# Design review: an antibody Fv against a copper chaperone

The starting design was an antibody Fv set against a helix and a neighbouring strand of a copper chaperone from an Armatimonadota bacterium. All structures and binding outcomes described here were computational predictions, and none was measured.

Target sequence, possibly one domain of the protein: MAVVVFDVPGVRYWSDRDRVERALLDLGAQPEVDVLAPEHRVIVRYDPRRVTAAELAARLVGAGYPPASMAVEGEAVR

Starting design: VH: EVQLQESGPSLVKPSQTLSLTCSVTGDSSKRFQWSWIRKFPGNKLEYMGYIEYSGSTTYHPSLKSRISITRDTSKNQHYLQLSSVTTEDTATYYCANGRLHYWGEGTLVTVSA VL: DIVLTQSPATLSVTPGDSVSLSCRASQSVRDALHWYQQKSHESPRLLIKYADELESGIPSRFSGSGSGTDFTLSINSVETEDFGMYFCQQFFQFPSTFGGGTKLEIK

The two are predicted to dock like this:
């Protein structure tokens, strides 16, 4: 499992949490998503063999939540 | 599909701690955020709080001194504890997923001397 | 906290009637409002998401409209299985809150 942290300025209200979660869970890879609306942050735990951080970012863009930056942390795939 | 079932005592005395378990079946349910909601006599619903994937909890401000939501991901269970109960805590308690799409059947808890 | 006020408290109708249920928010919740049905001895059932999106599996006679502070749930040609309680819920701001409900009952 890998972790990516997105800075998403568009995440401001508690309802943005639900919209972001819906967008990322529709990928079918079933990532774990925590949305910290006050901090404008989306934290995603995912299997890097099934989905990439770039694909997660593209889904956020497509849902209207373009990230300003991302930081990938986690276990490297061997 | 996800199925949720609440369990615990149906009668609790004032000043005691109300403790409920939500058992989840039907998928990899440990990947959901989990919520507790209660319905008072008179049909008033209250969103009590939730626990996130990270284990972080968020509680209704009026309850935060008395409420604890925890989980055991190995058992697909999450728990509600509400301390120092009064008769005003008499309600039907529901567990649900964070998007409130799946709800448990609810369990009536009566607080009575 | 955002207060949701539902009206009327009780609505008595005959099957086949069309009805509208009101939910008003104390401040704008944009479109972050859900509608639920709850029949006796059952858990709530999600009907309408985001003010106007019909949930999968819900009959098309149900519809929602509104944004900001004024929201409406409409039932075109009420059927006997539709009697019960209806609640609105805002999820714009934590704590999420519910309206006091409208009881739809047979006349």

Residues are numbered sequentially along each chain, without an antibody numbering scheme. The light chain lay against target Tyr13 and the helix, forming salt bridges with target Arg19 and Arg22. The heavy chain reached Arg17, Asp18 and Glu21 on that helix and covered the target strand from Glu32 to Asp34. Both chains gathered around target Trp14. Each variant was built on the best design so far, called the working design, and compared with it.

## 1. Heavy Arg99Phe

Heavy Arg99, in CDR-H3, formed a salt bridge with target Asp18 and rested against the like-charged target Arg22. Introduced into this binder, Arg99Phe was a predicted setback for binding and was dropped. The ring settled against target Trp14, Arg17 and Asp18, but this packing probably could not repay the loss of a charge partner for the aspartate.

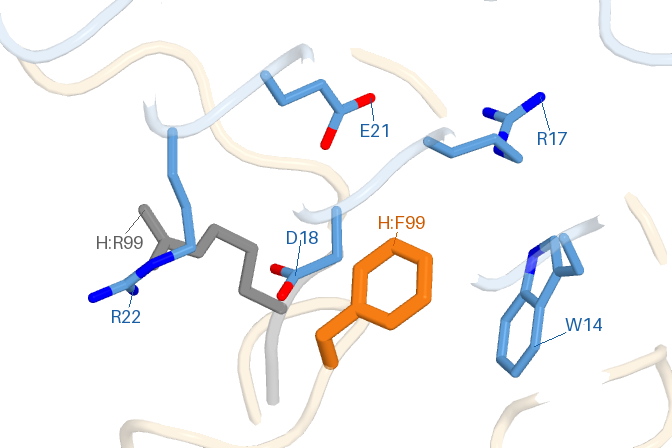
Heavy Arg99Phe, with the old side chain in gray, the new one in orange and target Trp14, Arg17, Asp18 and Arg22 in blue. In every panel, a dashed line is a polar contact in that particular model; the discussion ignores those that don't recur across predictions.

## 2. Heavy Gln33Lys

Heavy Gln33, in CDR-H1, hydrogen-bonded to target Arg17 and Glu21. In terms of predicted binding, Gln33Lys made the binder superior to the working design, and it was kept. The lysine formed a salt bridge with target Glu21 and a hydrogen bond to the backbone of target Val33. Linking helix and strand in this way apparently outweighed the repulsion from target Arg17 nearby.

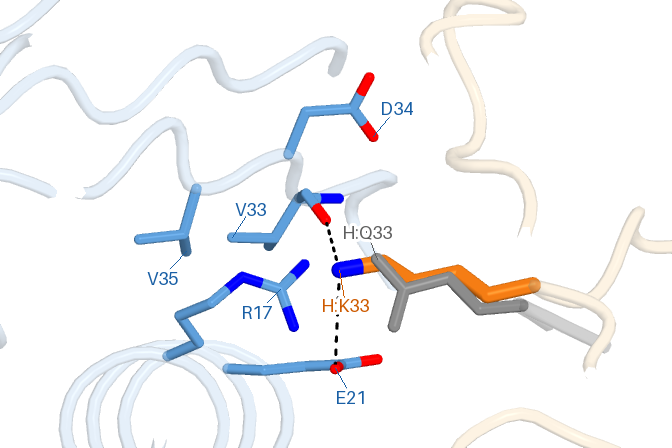
Heavy Gln33Lys beside target Arg17, Glu21 and Val33.

## 3. Light Phe92Leu

Light Phe92, in CDR-L3, lay against target Tyr13 and made backbone hydrogen bonds with target Trp14 and Ser15. For Phe92Leu, the computed binding verdict was unfavorable, so phenylalanine stayed. Leucine still reached Tyr13 but lost the bond to Ser15. The flat ring may have helped seat the loop for both backbone bonds.

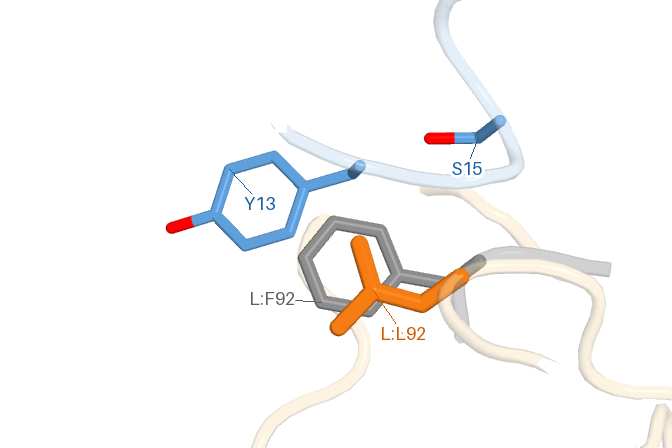
Light Phe92Leu beside target Tyr13 and Ser15.

## 4. Light Ala32Arg

Light Ala32, in CDR-L1, only grazed target Ser15. With Ala32Arg in place, the target was expected to be held far more weakly, and the variant was set aside. The arginine could not be modelled reliably, so no specific contact explained the result. A long, charged side chain may simply have lacked room where a methyl group had fitted.

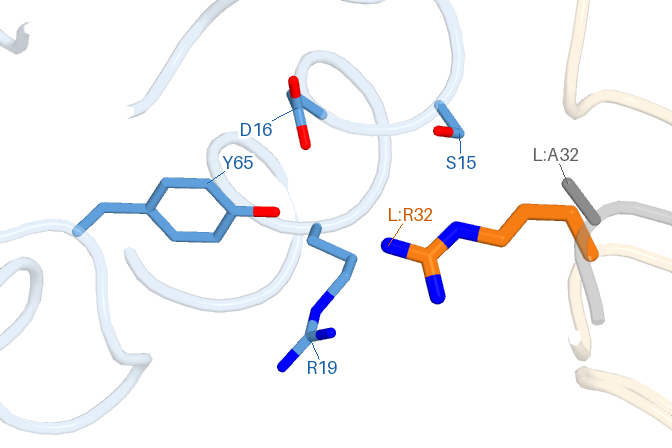
Light Ala32Arg with target Ser15, Asp16, Arg19 and Tyr65.

## 5. Light Tyr50Glu

Light Tyr50, in CDR-L2, hydrogen-bonded to target Asp18 and lay against target Arg19 and Arg22. Judged against the working design, the Tyr50Glu variant's predicted hold was much looser, and tyrosine was retained. Glutamate formed salt bridges with both arginines, yet gave up the ring packing and the hydrogen bond. Charged groups pay heavily to shed water, and an acid near Asp18 may have added repulsion.

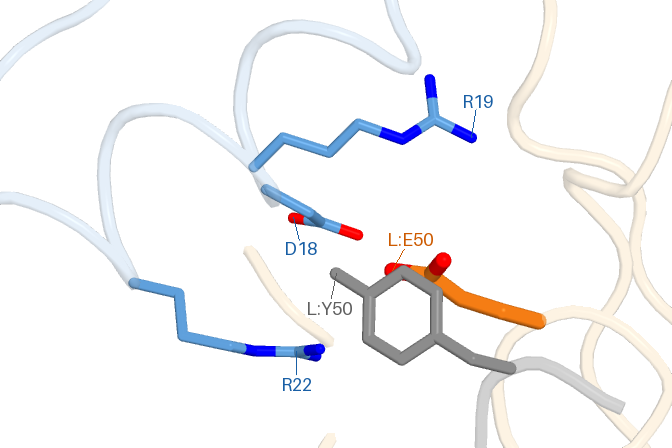
Light Tyr50Glu among target Asp18, Arg19 and Arg22.

## 6. Heavy Lys30Asn and light Phe94Tyr

Heavy Lys30 brushed target Gln30, while light Phe94 leaned on target Trp14. Introduced together, Lys30Asn and Phe94Tyr were a large setback for modelled binding, and neither was kept. The asparagine found no lasting partner, and the tyrosine stayed on Trp14. Elsewhere, heavy Lys33 lost its bond to target Val33 and light Tyr50 left target Arg22. This suggested a shift across the interface, though it could not be assigned to either substitution.

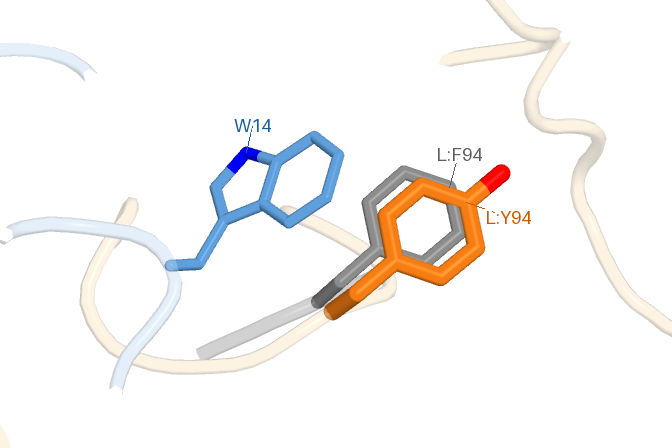
Light Phe94Tyr next to target Trp14.

## 7. Light Tyr50Asn and light Phe91Leu

Light Tyr50 engaged target Asp18, Arg19 and Arg22, while light Phe91 covered target Ser15 and hydrogen-bonded to it, backbone to backbone. For binding the target, Tyr50Asn with Phe91Leu was predicted to be far inferior to the working design, which stood unchanged. The asparagine scarcely reached Asp18 and Arg22. The leucine kept the backbone bond but packed against target Trp14 instead of Ser15. Removing both rings probably left the helix poorly covered, although their separate costs were unresolved.

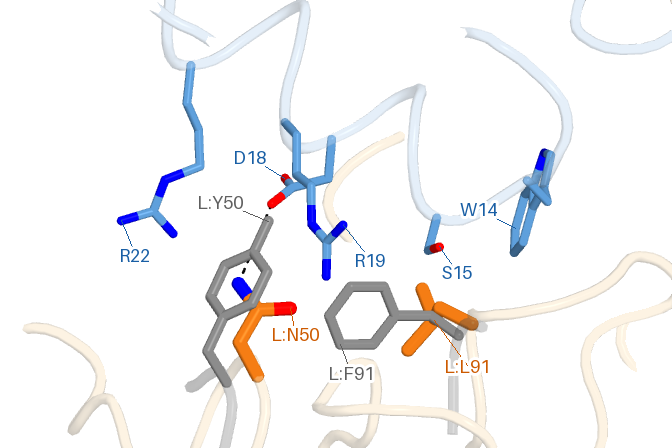
Light Tyr50Asn and Phe91Leu with target Trp14, Ser15, Asp18, Arg19 and Arg22.

## 8. Light Phe91Gln

Here light Phe91, the CDR-L3 ring over target Ser15, was replaced alone. The predicted verdict on Phe91Gln was unfavorable for binding, and it was not adopted. Like leucine, glutamine preserved the backbone bond and traded packing on Ser15 for target Trp14. A flexible polar side chain seemed a poor substitute for a broad aromatic face.

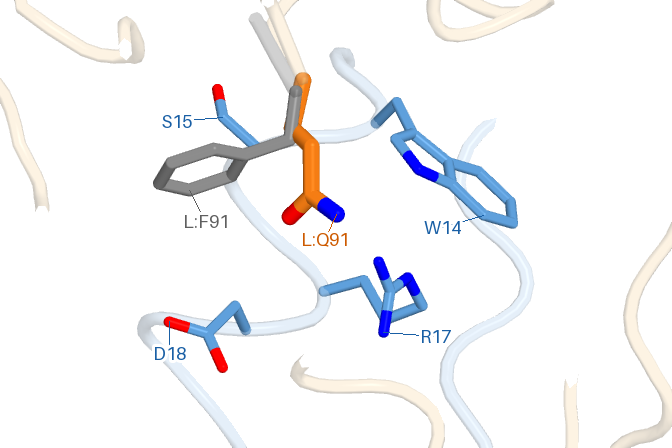
Light Phe91Gln near target Trp14, Ser15, Arg17 and Asp18.

## 9. Heavy Lys33Ser and heavy Arg99Tyr

Heavy Lys33 joined target Glu21 to the Val33 backbone, while heavy Arg99 at this stage only skimmed target Asp18. With Lys33Ser and Arg99Tyr, the target was expected to be held much more weakly, and both were discarded. The serine hydrogen-bonded to target Arg17, and the tyrosine lay along target Asp18, Glu21 and Arg22. However, the Glu21 salt bridge disappeared, as did the backbone hydrogen bonds from heavy Tyr53 and Ser54 to target Asp34. The pair probably loosened the heavy chain's attachment to the strand.

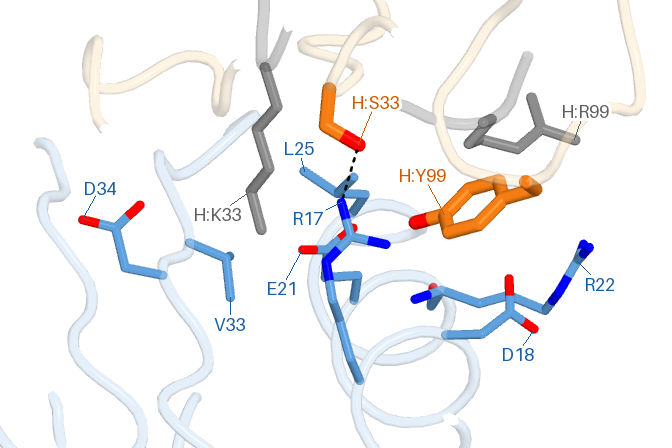
Heavy Lys33Ser and Arg99Tyr with target Arg17, Asp18, Glu21, Arg22 and Val33.

## 10. Heavy Glu52Asp

Heavy Glu52, in CDR-H2, formed a salt bridge with target Arg17 but also pressed against another acid, target Asp34. Compared with the working design, the Glu52Asp variant's modelled hold was firmer, and it was carried forward. The aspartate stayed near Asp34 and lost the Arg17 bridge, while heavy Ser54 kept only its backbone bond to Asp34. Heavy Lys33, however, gained a salt bridge with Asp34. The shorter acid plausibly gave the lysine access to this additional partner.

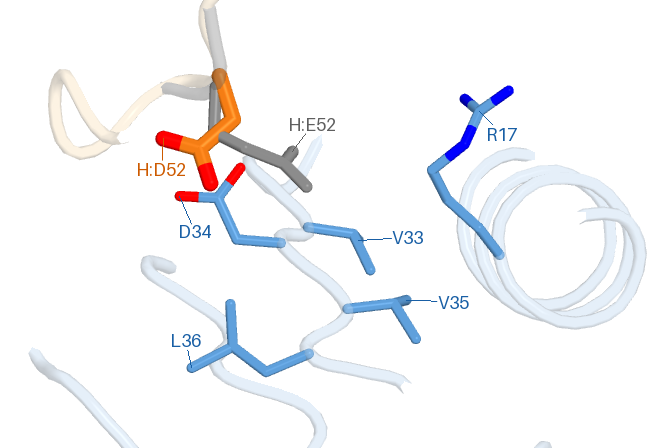
Heavy Glu52Asp beside target Arg17, Val33 and Asp34.

## 11. Heavy Tyr53Trp and heavy Ser54Gly

Heavy Tyr53 lay along target Glu32, Val33 and Asp34, and both it and heavy Ser54 made backbone hydrogen bonds to Asp34. Brought into this binder, Tyr53Trp and Ser54Gly were a computed setback for binding and were left out. Both bonds survived, but the tryptophan exchanged Val33 for target Arg45. A poorer fit of the larger ring, or added loop flexibility from glycine, could have been responsible.

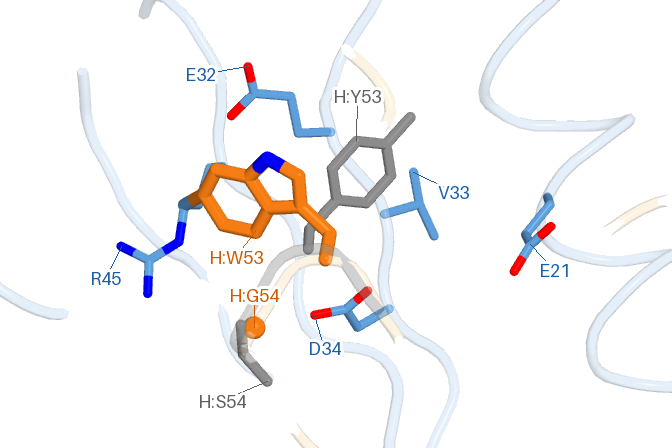
Heavy Tyr53Trp and Ser54Gly with target Glu32, Val33, Asp34 and Arg45.

## 12. Light Asp31Gly

Light Asp31, in CDR-L1, formed a salt bridge with target Arg19. In terms of expected binding, Asp31Gly left the binder far inferior to the working design, so aspartate remained. Glycine made no consistent contact, and neighbouring light Arg30 came away from target Tyr13. The aspartate likely both paired with Arg19 and steadied its own loop.

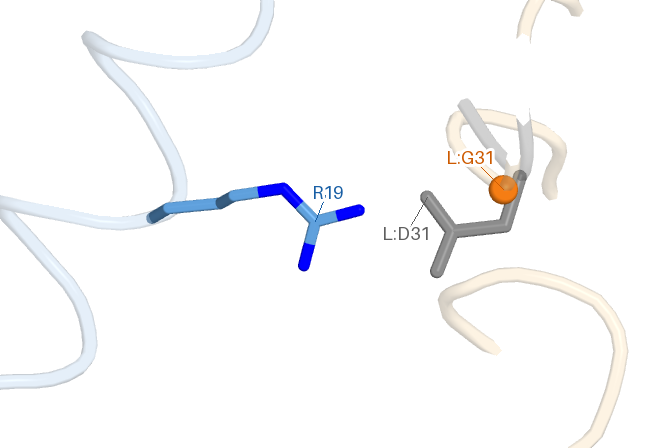
Light Asp31Gly opposite target Arg19.

## 13. Heavy Ser54Thr

Heavy Ser54, in CDR-H2, met target Asp34 through a backbone hydrogen bond. For Ser54Thr, the modelled binding verdict was strongly unfavorable, and serine stayed. Threonine lost the bond and kept only a glancing contact with Asp34. Glycine had preserved that bond, which suggested that threonine's branched side chain crowded the site or altered the turn.

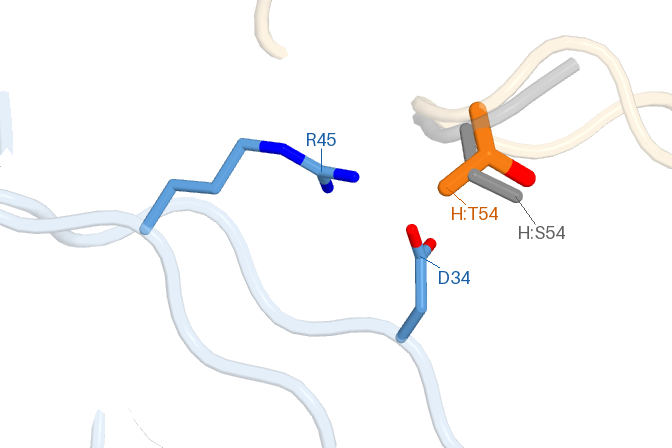
Heavy Ser54Thr near target Asp34 and Arg45.

## 14. Heavy Gly98Ile and light Gln93Thr

Heavy Gly98, in CDR-H3, had no stable contact with the target, and light Gln93, in CDR-L3, only brushed target Trp14. With Gly98Ile and Gln93Thr, the target was predicted to be held more tightly, and both entered the working design. The isoleucine packed against target Trp14 and Arg17, while the threonine just grazed target Tyr13 and Trp14. Heavy Tyr47 and light Phe91 regained packing on Trp14, and heavy Tyr50 regained its hydrogen bond to it. Fuller enclosure of the tryptophan was the likely benefit, although neither substitution was tested alone.

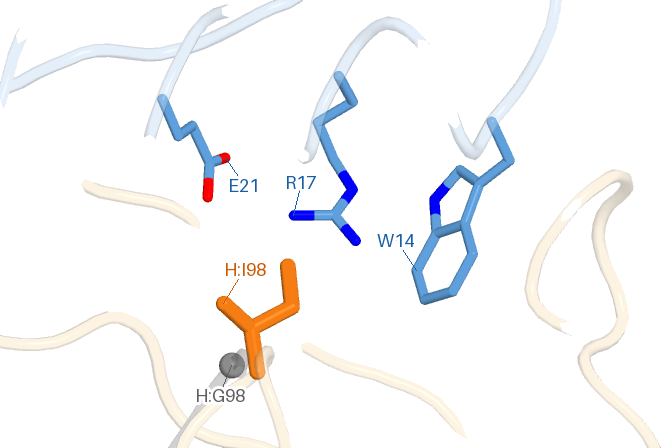
Heavy Gly98Ile beside target Trp14, Arg17 and Glu21.

## 15. Heavy Lys30Arg

Heavy Lys30, in CDR-H1, now made no persistent contact with the target. Judged against the working design, the Lys30Arg variant's predicted hold was neither clearly firmer nor looser, so lysine remained. The arginine reached target Leu25 and Gln30. These peripheral contacts perhaps gained about as much as it cost to restrain a flexible side chain.

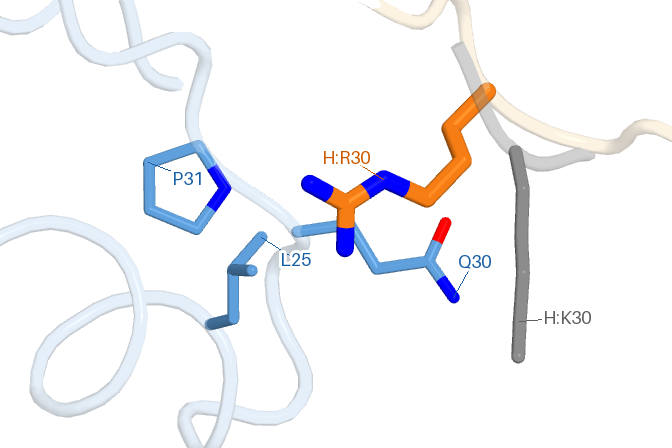
Heavy Lys30Arg near target Leu25, Gln30 and Pro31.

## 16. Light Phe91Val

Light Phe91 by now covered target Trp14, Ser15 and Asp18. Introduced into this binder, Phe91Val was a predicted setback for binding and was not kept. Valine retained the Trp14 contact and the backbone bond to Ser15, but no longer packed against Ser15 or Asp18. As with leucine and glutamine, the likely shortcoming was the absence of a ring broad enough to cover this patch.

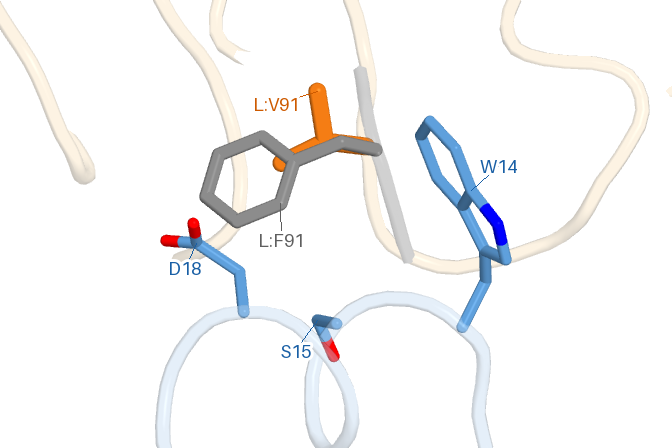
Light Phe91Val with target Trp14, Ser15 and Asp18.

## The resulting design

The best design was variant 14, which carried heavy Gln33Lys, Glu52Asp and Gly98Ile together with light Gln93Thr. It was predicted to bind far better than the starting design, and its interface was modelled with confidence.

Final sequence: VH: EVQLQESGPSLVKPSQTLSLTCSVTGDSSKRFKWSWIRKFPGNKLEYMGYIDYSGSTTYHPSLKSRISITRDTSKNQHYLQLSSVTTEDTATYYCANIRLHYWGEGTLVTVSA VL: DIVLTQSPATLSVTPGDSVSLSCRASQSVRDALHWYQQKSHESPRLLIKYADELESGIPSRFSGSGSGTDFTLSINSVETEDFGMYFCQQFFTFPSTFGGGTKLEIK

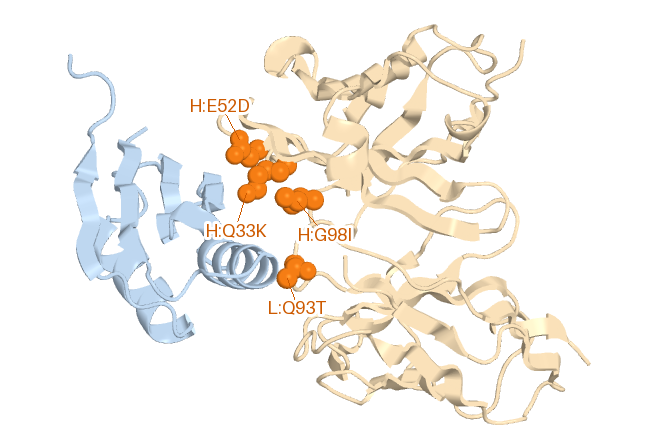
The final complex, with the target in pale blue, the binder in pale orange and the side chains changed from the start as orange spheres.

## What this target wants from a binder

The predictions favored enclosing target Trp14 with aromatic and hydrophobic side chains: heavy Tyr47, Tyr50 and Ile98, and light Phe91 and Phe94. The support for the isoleucine came only from a paired substitution. Phenylalanine was preferred to the replacements tried at light 91 and at light 92, where it met target Tyr13.

Along the charged helix, they favored lysine at heavy 33 for target Glu21, arginine at heavy 99 for target Asp18, and aspartate at light 31 for target Arg19. At light 50, tyrosine's combination of packing and hydrogen bonding was preferred to new salt bridges.

At the strand, they favored aspartate over glutamate at heavy 52, with heavy Lys33 then reaching target Asp34. Tyrosine at heavy 53 and a small, unbranched serine at heavy 54 supported the backbone hydrogen bonds to that same residue.

The predictions argued against arginine at light 32, glycine at light 31, threonine at heavy 54 and removing the light chain's aromatic rings from the helix. An added contact was a poor guide by itself, since several variants gained one while giving up an established interaction and were predicted to bind more weakly.